# Designing a nanobody for a carboxymuconolactone decarboxylase-like protein

The target is a carboxymuconolactone decarboxylase-like domain-containing protein from Comamonadaceae, possibly just one domain of it. The site combines a helix near the N-terminus, a helix and loop further along the chain, and a neighbouring helical patch.

Target sequence: MKKQSSAFQAGLAMRKQVLGADYVEKSLAEADEFNRPFQEILTEFAWGTVWTRPGLSLKTRSMLTLAMCVALNRPHEVKLHLRGAVRNGCTDEEIRELLLHAFIYCGGPAAVDGFNNVRALLPTIRAEESAKAGQAADSGTAGKGSKGPKADKPDKAAKNGKAGKGGKARKAAGTIAPPDQARAAGKRAPRSNAT

Starting nanobody: QVQLAESGGGLVQPGGSLRLSCSASGGTFSRYVMGWYRQAPGKQRELVASILGIIENVTNYADSVKGRFTISRDNVEKRVYLEMNNLKPEDTAVYYCNAYQAGRDYWGQGTQVTVSS

In silico complex, binder last:
Amino acid sequence: MKKQSSAFQAGLAMRKQVLGADYVEKSLAEADEFNRPFQEILTEFAWGTVWTRPGLSLKTRSMLTLAMCVALNRPHEVKLHLRGAVRNGCTDEEIRELLLHAFIYCGGPAAVDGFNNVRALLPTIRAEESAKAGQAADSGTAGKGSKGPKADKPDKAAKNGKAGKGGKARKAAGTIAPPDQARAAGKRAPRSNAT
Amino acid sequence: QVQLAESGGGLVQPGGSLRLSCSASGGTFSRYVMGWYRQAPGKQRELVASILGIIENVTNYADSVKGRFTISRDNVEKRVYLEMNNLKPEDTAVYYCNAYQAGRDYWGQGTQVTVSS
């Protein structure tokens, strides 16, 4: 069994950190002979080897993952990784910007589905987050909390904003400035828009 | 680039308690998955407990030690601890501190724990 390898144990810890222990424990408990090797490889390789790399923050990795799930039209994964993004400190504004950016490259229907899935779930996640913070304060739980990045709360200076400026979404068309592809013939076009 | 040093091992009677400590230097401690492994003579090294504490502490334990051992970490002092209670002769082993990131392991030198009357 791979349970004893350090890579698997690190993957299990990371997966629980990002997606929540209850979800991960249920997924592993439901594994059977058919999919157990996949669950073990997923935990060890994706979570233990890639997600533990220091080159991107967990927040950045969650944002990339969420954007790819929107692009691939994977609504179950969008909902799962939205929770991961919130746990990793993404603000509502950052998630909105992610969806707007994905709209430009993935098209309107994917963006509509992404916004709908996020709008349906995000208020529930935030309510759960607020309730958990209230309970931790009440219990006086001491710190295991050497937390790394706690996202700073966004500053909310403006009270209700102004109405009457519905926007002007008048010209979105000119904002698609395609990034210049690699022109040098000796470079592999590392960024292909193909899926 | 990560250096680990264990302490706290020793001889203890069955039912007794010990606390192992592991200090770490180098690297960004909070990003490592830290763990304790043990190896008895003639056996393979096995997980005892692991801990990751980026957002909140996430711990895992081998079934044989659940309820008796507790892993914890102090990111300020860069230490990992293993509180071992109700020790049994089968817990006798060399205990190793481990730090893991992205396919790379760092190990301490090990500390001997002997549970014998």
């Amino acid at each position: 069994m791979k349970k004893q390898s350090s890579a698997f144990q690190a993957g299990l810890a990371m997966r629980k950190q990002v997606l929540g222990a209850d979800y991960v424990e249920k997924s592993l408990a439901e594994a059977d002979e058919f999919n157990r090797p996949f669950q073990e490889i997923l935990t060890e390789f994706a979570w233990g080897t890639v997600w533990t790399r220091p080159g991107l923050s967990l927040k950045t990795r969650s944002m990339l993952t969420l954007a790819m799930c929107v692009a691939l039209n994977r609504p179950h994964e969008v909902k799962l990784h939205l929770r991961g993004a919130v746990r990793n400190g993404c603000t509502d504004e950052e998630i909105r910007e992610l969806l707007l950016h994905a709209f430009i490259y993935c098209g309107g229907p994917a963006a509509v589905d992404g916004f709908n899935n996020v709008r349906a779930l995000l208020p529930t996640i935030r309510a759960e987050e607020s309730a958990k913070a209230g309970q931790a304060a009440d219990s006086g739980t001491a710190g295991k909390g050497s937390k790394g990045p706690k996202a700073d709360k966004p500053d909310k200076a403006a009270k209700n904003g102004k109405a009457g400026k519905g926007g002007k979404a008048r010209k979105a068309a000119g904002t698609i400035a395609p990034p210049d592809q690699a022109r040098a013939a000796g470079k592999r076009a590392p960024r292909s828009n193909a899926t | 680039q990560v250096q680990l040093a264990e302490s706290g091992g020793g001889l203890v009677q069955p039912g007794g308690s010990l606390r192992l400590s592991c200090s770490a230097s180098g690297g960004t401690f909070s990003r490592y998955v830290m763990g304790w492994y043990r190896q008895a003579p003639g056996k393979q090294r096995e997980l005892v407990a692991s801990i990751l504490g980026i957002i909140e502490n996430v711990t895992n334990y081998a079934d044989s030690v659940k309820g008796r051992f507790t892993i914890s970490r102090d990111n300020v002092e860069k230490r990992v601890y293993l509180e071992m209670n109700n020790l049994k002769p089968e817990d006798t082993a060399v205990y190793y501190c481990n730090a893991y990131q992205a396919g790379r392991d760092y190990w301490g030198q090990g500390t001997q724990v002997t549970v014998s009357s």

Numbering runs sequentially along each chain, with no antibody scheme. Every structure here is computed, and every effect on binding is a prediction rather than a measurement. Each design makes its swaps in the current lead, initially the starting nanobody.

## The CDR2 and CDR3 contacts

We begin with I55N/Q101G. In CDR2, I55 rests against the target's Q17 and N88, while Q101 in CDR3 leans on the target's P54. Modelled with the target, the variant appears to be a much weaker binder. It has no reliable pose, so we can only infer that less side-chain packing is to blame.

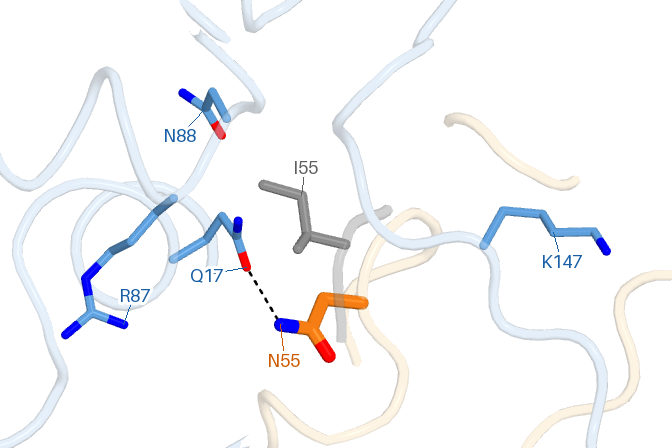
I55N near the target's Q17, R87 and N88, with the old side chain gray, the new one orange and target residues blue. Here and below, any dashes link polar atoms that lie close in one sampled model; the text follows the consensus of the predictions, so the two can differ.

L52Q/Q101N changes the same CDR3 position along with L52, which lies across the target's A13, M14 and Q17. Predicted binding deteriorates sharply, and the nanobody cannot be placed with confidence. A polar amide may be a poor substitute for leucine against alanine and methionine, though either swap could contribute.

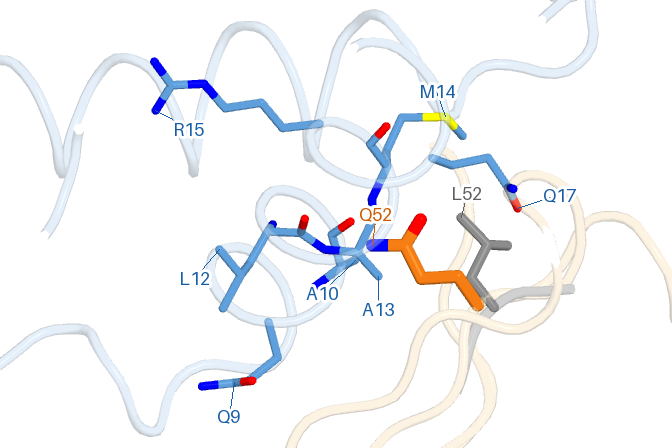
L52Q laid onto the earlier design's pose, near the target's A13, M14 and Q17.

L52Y/Y100F puts a ring in that leucine's place and removes the hydroxyl from Y100, which touches the target's S6, A7, A10 and G48 and hydrogen-bonds to the G48 backbone. Binding drops steeply, according to the model, leaving no trustworthy pose. Tyrosine may be too bulky at 52, and phenylalanine has no hydroxyl to offer at 100.

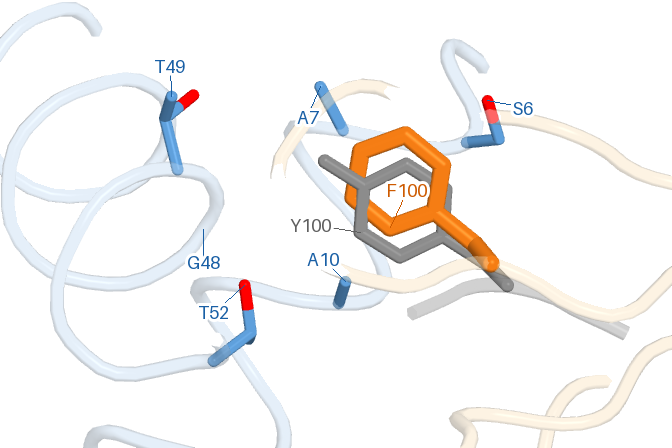
Y100F among the target's S6, A7, A10 and G48.

A102L/D105L stays within CDR3. A102 sits against the target's R53 and bonds to T52 through its backbone, while D105 hydrogen-bonds to the target's S6. This variant looks like a far weaker binder in the model, with its placement uncertain. Leucine could crowd position 102, and it cannot reproduce aspartate's hydrogen bond.

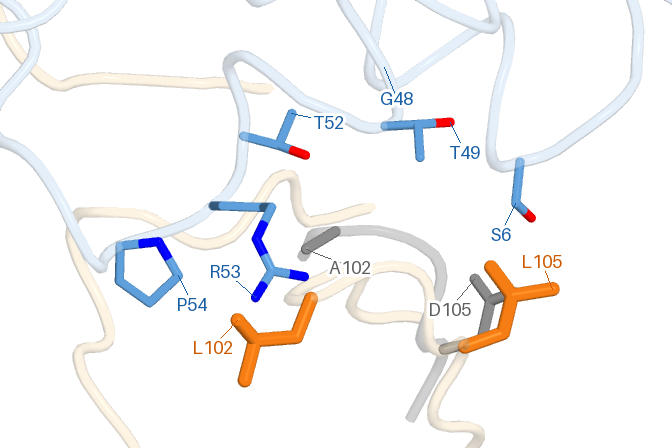
A102L/D105L beside the target's S6, T52 and R53.

L52N/I55G replaces both the leucine over the target's A13 and M14 and the isoleucine by its Q17 and N88. Computed binding worsens relative to the current lead. No convincing pose emerges, plausibly because CDR2 has given up much of its hydrophobic surface.

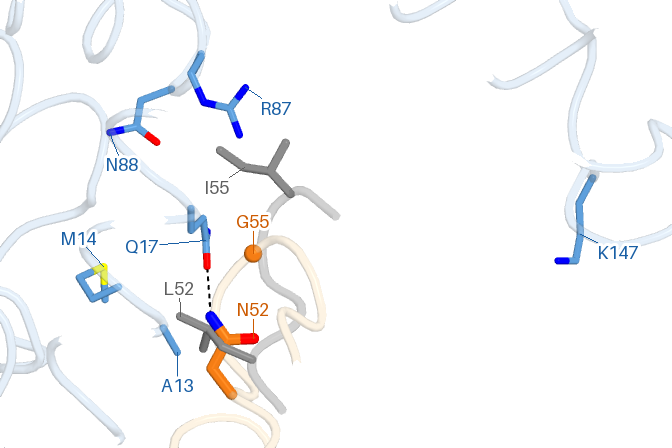
L52N/I55G with the target's A13, M14, Q17 and N88.

## In and around CDR2

In S50Q/N57L, the original S50 only grazes the target's Q9, and N57 has no consistent partner. Binding holds steady in the prediction. The pose shifts, and Q50 lies against the target's Q9 and hydrogen-bonds to its backbone, while L57 finds nothing lasting to touch. Added contact does not guarantee a gain, and the starting nanobody remains the current lead.

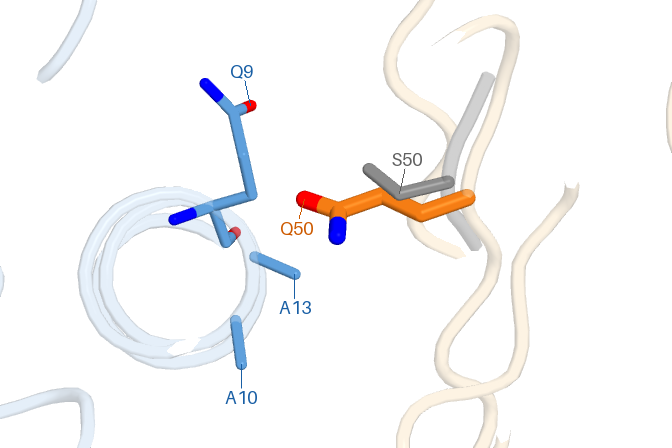
S50Q near the target's Q9, A10 and A13.

G53S/N57D pairs another swap at 57 with one at G53, which just brushes the target's Q17. The modelled variant appears to be a stronger binder and becomes the current lead, carrying both swaps forward. S53 still only brushes that glutamine and D57 has no steady partner, so the contacts do not explain the gain. Replacing glycine might stiffen the loop helpfully.

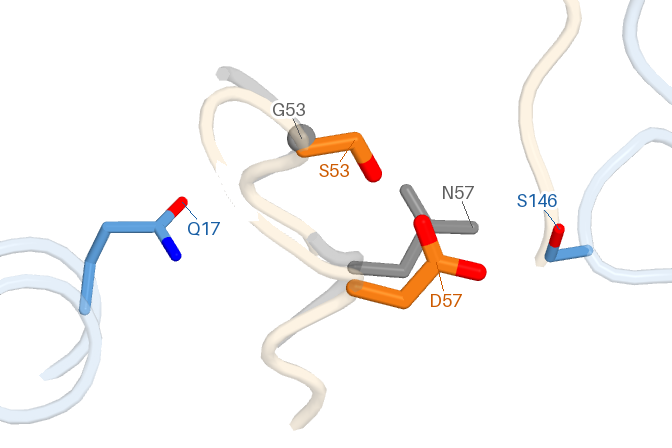
G53S/N57D near the target's Q17 and S146, with the old binder laid onto the new pose.

I55S/G103H shrinks the isoleucine beside the target's Q17 and N88 and enlarges G103, a CDR3 residue at the edge of contact with the target's G48. Predicted binding falls below the current lead's. In a shifted pose, S55 hydrogen-bonds to the target's Q17 and H103 meets its T49. These contacts may not repay the loss of isoleucine's packing.

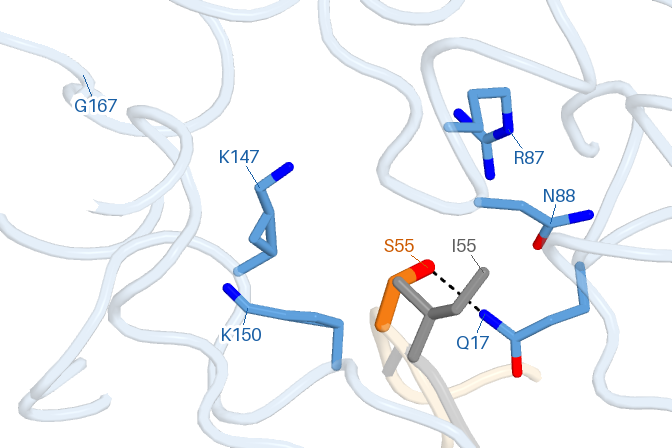
I55S beside the target's Q17, R87 and N88.

## From the CDR3 patch to the target's Q17

Y100N/Q101Y moves the aromatic ring along by one position. Y100 spans the target's S6, A7, A10 and G48, and Q101 touches its P54. The model finds binding about the same, and the current lead stays.

N100 keeps only the contact with the target's A10, and Y101 rests on its P54. The nanobody's W107 reaches the target's S6, and its R31 bonds to the target's W51 backbone, though close to the like-charged R61. The nanobody's V58 loses the target's A13. Gains and losses may cancel, so Y100 seems replaceable, at least alongside Y101.

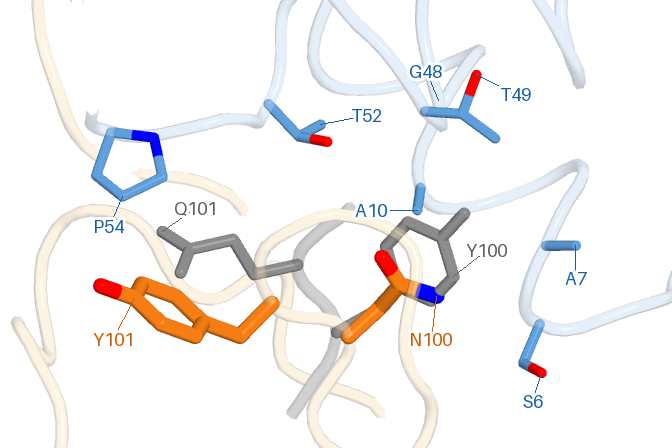
Y100N/Q101Y with the target's S6, A7, A10, G48 and P54.

L52S/I55P returns to the CDR2 pair that covers the target's A13, M14, Q17 and N88. In complex with the target, the variant is predicted to bind far more weakly. The pose moves, with S52 hardly reaching the target's A13 and P55 retaining only its Q17.

The nanobody's E56 loses its backbone bond to that glutamine, I54 leaves the target's L58, and R31 lets go of the target's R53. New contacts from S50 to the target's Q9 and from A102 to its T52 apparently cannot compensate. Serine likely covers too little, and proline may distort the loop.

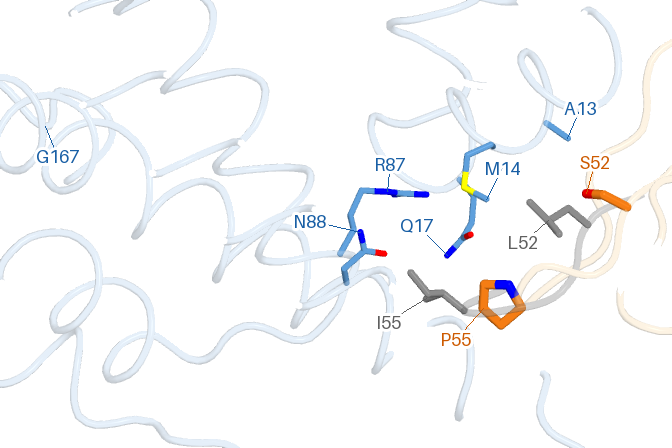
L52S/I55P near the target's A13, M14, Q17 and N88.

## Along the N-terminal helix

S50A/T59Q changes residues at either end of CDR2, neither in steady contact with the target in the current lead. Predicted binding improves, and both swaps join G53S/N57D in the current lead. The pose adjusts so that the backbone of Q59 bonds to the target's K16, and framework residue N60 bonds to the target's Q9 backbone. A50 has no regular partner. The benefit probably comes from better seating along the helix, though neither swap can claim it alone.

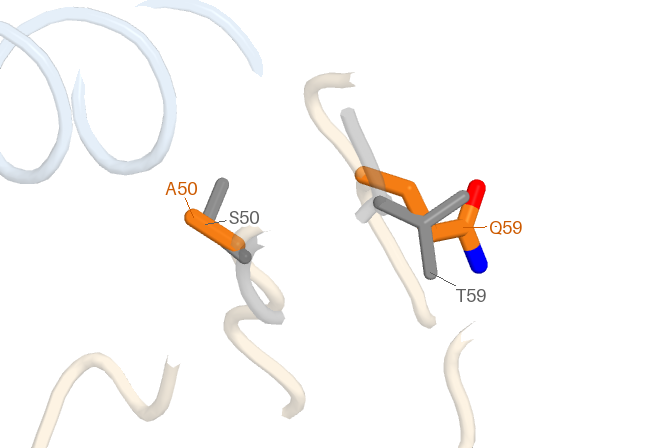
S50A/T59Q, with no target residue close enough to be drawn.

S53N/N98R enlarges two marginal contacts: S53 skims the target's Q17, and N98 in CDR3 skims its S6. Binding drops heavily in the model, and no dependable pose remains. These positions may have little spare room, but without a pose that is a guess.

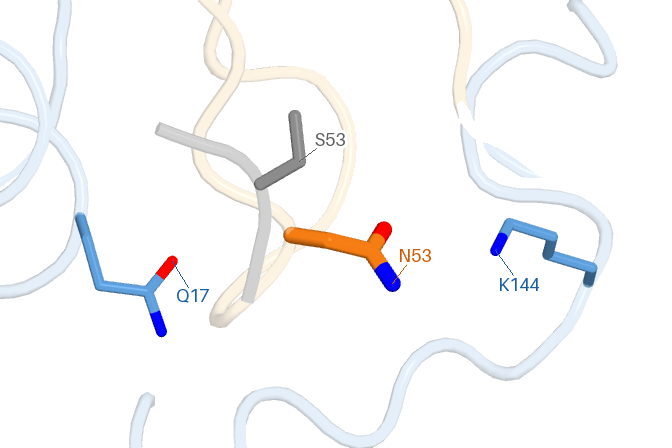
S53N near the target's Q17 and K144.

## The CDR loops across the site

A102T/G103N alters the alanine against the target's T52 and R53 and the glycine near its G48. The modelled variant comes out as a much weaker binder. T102 still touches the target's R53 but loses the backbone bond to T52, while N103 meets the target's T49. As the pose shifts, the nanobody's R31 gains the target's P54, but L52 loses a backbone bond to the target's Q17. Extra bulk in CDR3 may push CDR2 out of position.

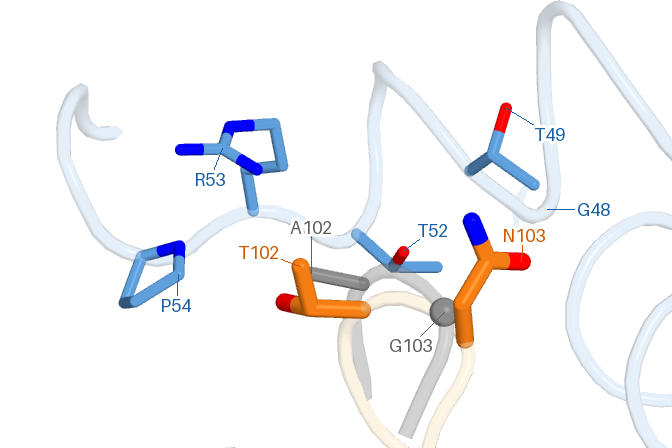
A102T/G103N beside the target's G48, T49, T52 and R53.

V33Y/Q101Y places tyrosines at CDR1's V33, which touches the target's A10, and at Q101, beside the target's P54. Computed binding deteriorates greatly against the current lead. Y33 spreads over the target's Q9, A10 and A13, and Y101 keeps P54.

In the displaced pose, the nanobody's I54 bonds to the target's Q17, and R31 bonds to the target's W51 backbone, again near R61. However, Y37, L47 and Q59 lose their holds on the target's S6, Q4 and K16, respectively. Since Y101 was tolerated in another pairing, the ring at 33 is the likelier cause.

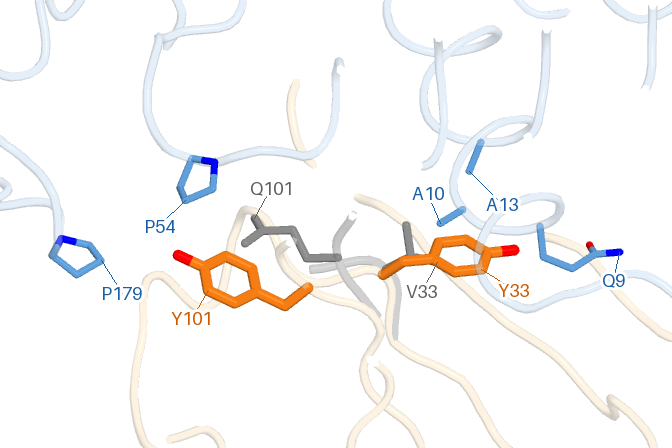
V33Y/Q101Y near the target's Q9, A10, A13 and P54, with the old binder laid onto the new pose.

S53T/I55L makes two conservative swaps. S53 lightly touches the target's Q17, while I55 bonds to it through the backbone and nestles against both Q17 and N88. Binding declines, per the model. T53 now presses on the target's Q17 and hydrogen-bonds to it, but L55 only grazes Q17 and R87, and the nanobody's L52 loses its backbone bond to that glutamine. Leucine may lack the shape needed here, or threonine may crowd its neighbours.

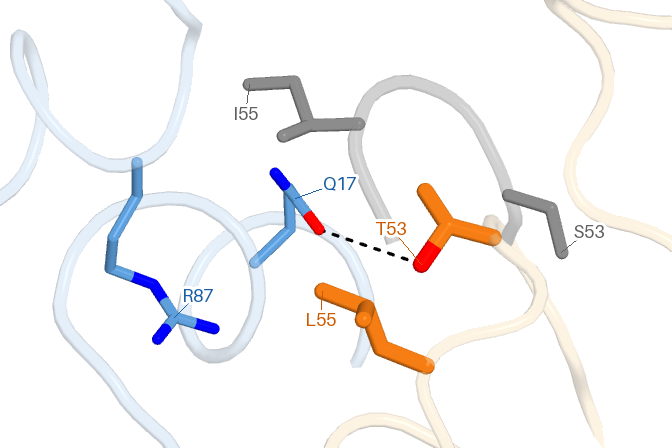
S53T/I55L near the target's Q17 and R87, with the old binder laid onto the new pose.

## The whole interface

The best design overall carries S50A/G53S/N57D/T59Q. It is predicted to bind far better than the starting nanobody, with a confidently modelled interface.

Final nanobody: QVQLAESGGGLVQPGGSLRLSCSASGGTFSRYVMGWYRQAPGKQRELVAAILSIIEDVQNYADSVKGRFTISRDNVEKRVYLEMNNLKPEDTAVYYCNAYQAGRDYWGQGTQVTVSS

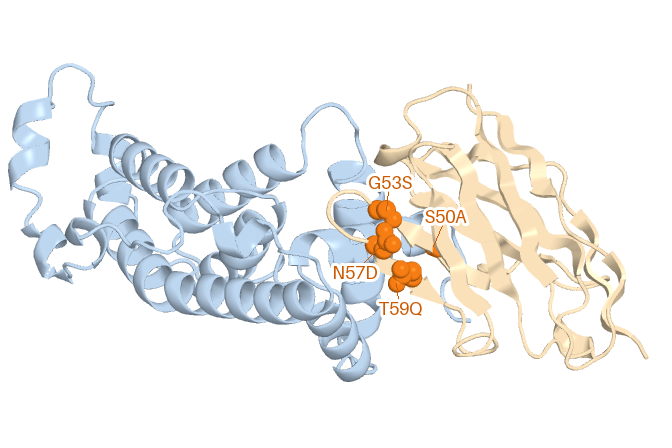
The final complex, with the target pale blue, the nanobody pale orange and side chains that differ from the start as orange spheres.

The predictions favor a CDR2 that wraps the target's Q17, with backbone hydrogen bonds from L52, I55 and E56. Hydrophobic side chains cover the surrounding surface: L52 on the target's A13 and M14, I54 on L58, I55 on N88, and V58 on A13 and K16. The nanobody's acidic E56 pairs with the target's R87, while Q59 and N60 bond along the target's helix at K16 and Q9.

In CDR3, the modelled interface has small residues at 102 and 103, Y100 over the target's A10 and G48, and D105 bonding to the target's S6. Positions 100 and 101 show some latitude when changed together.

Because swaps always came in pairs, single-position advice is an inference. Still, the predictions favor keeping L52 and I55, since every design that changed either fared worse, and avoiding more bulk than the final design has at 33, 53, 98, 102 and 103. The predicted gains come from positions that originally had little or no target contact, with the main packing residues left in place.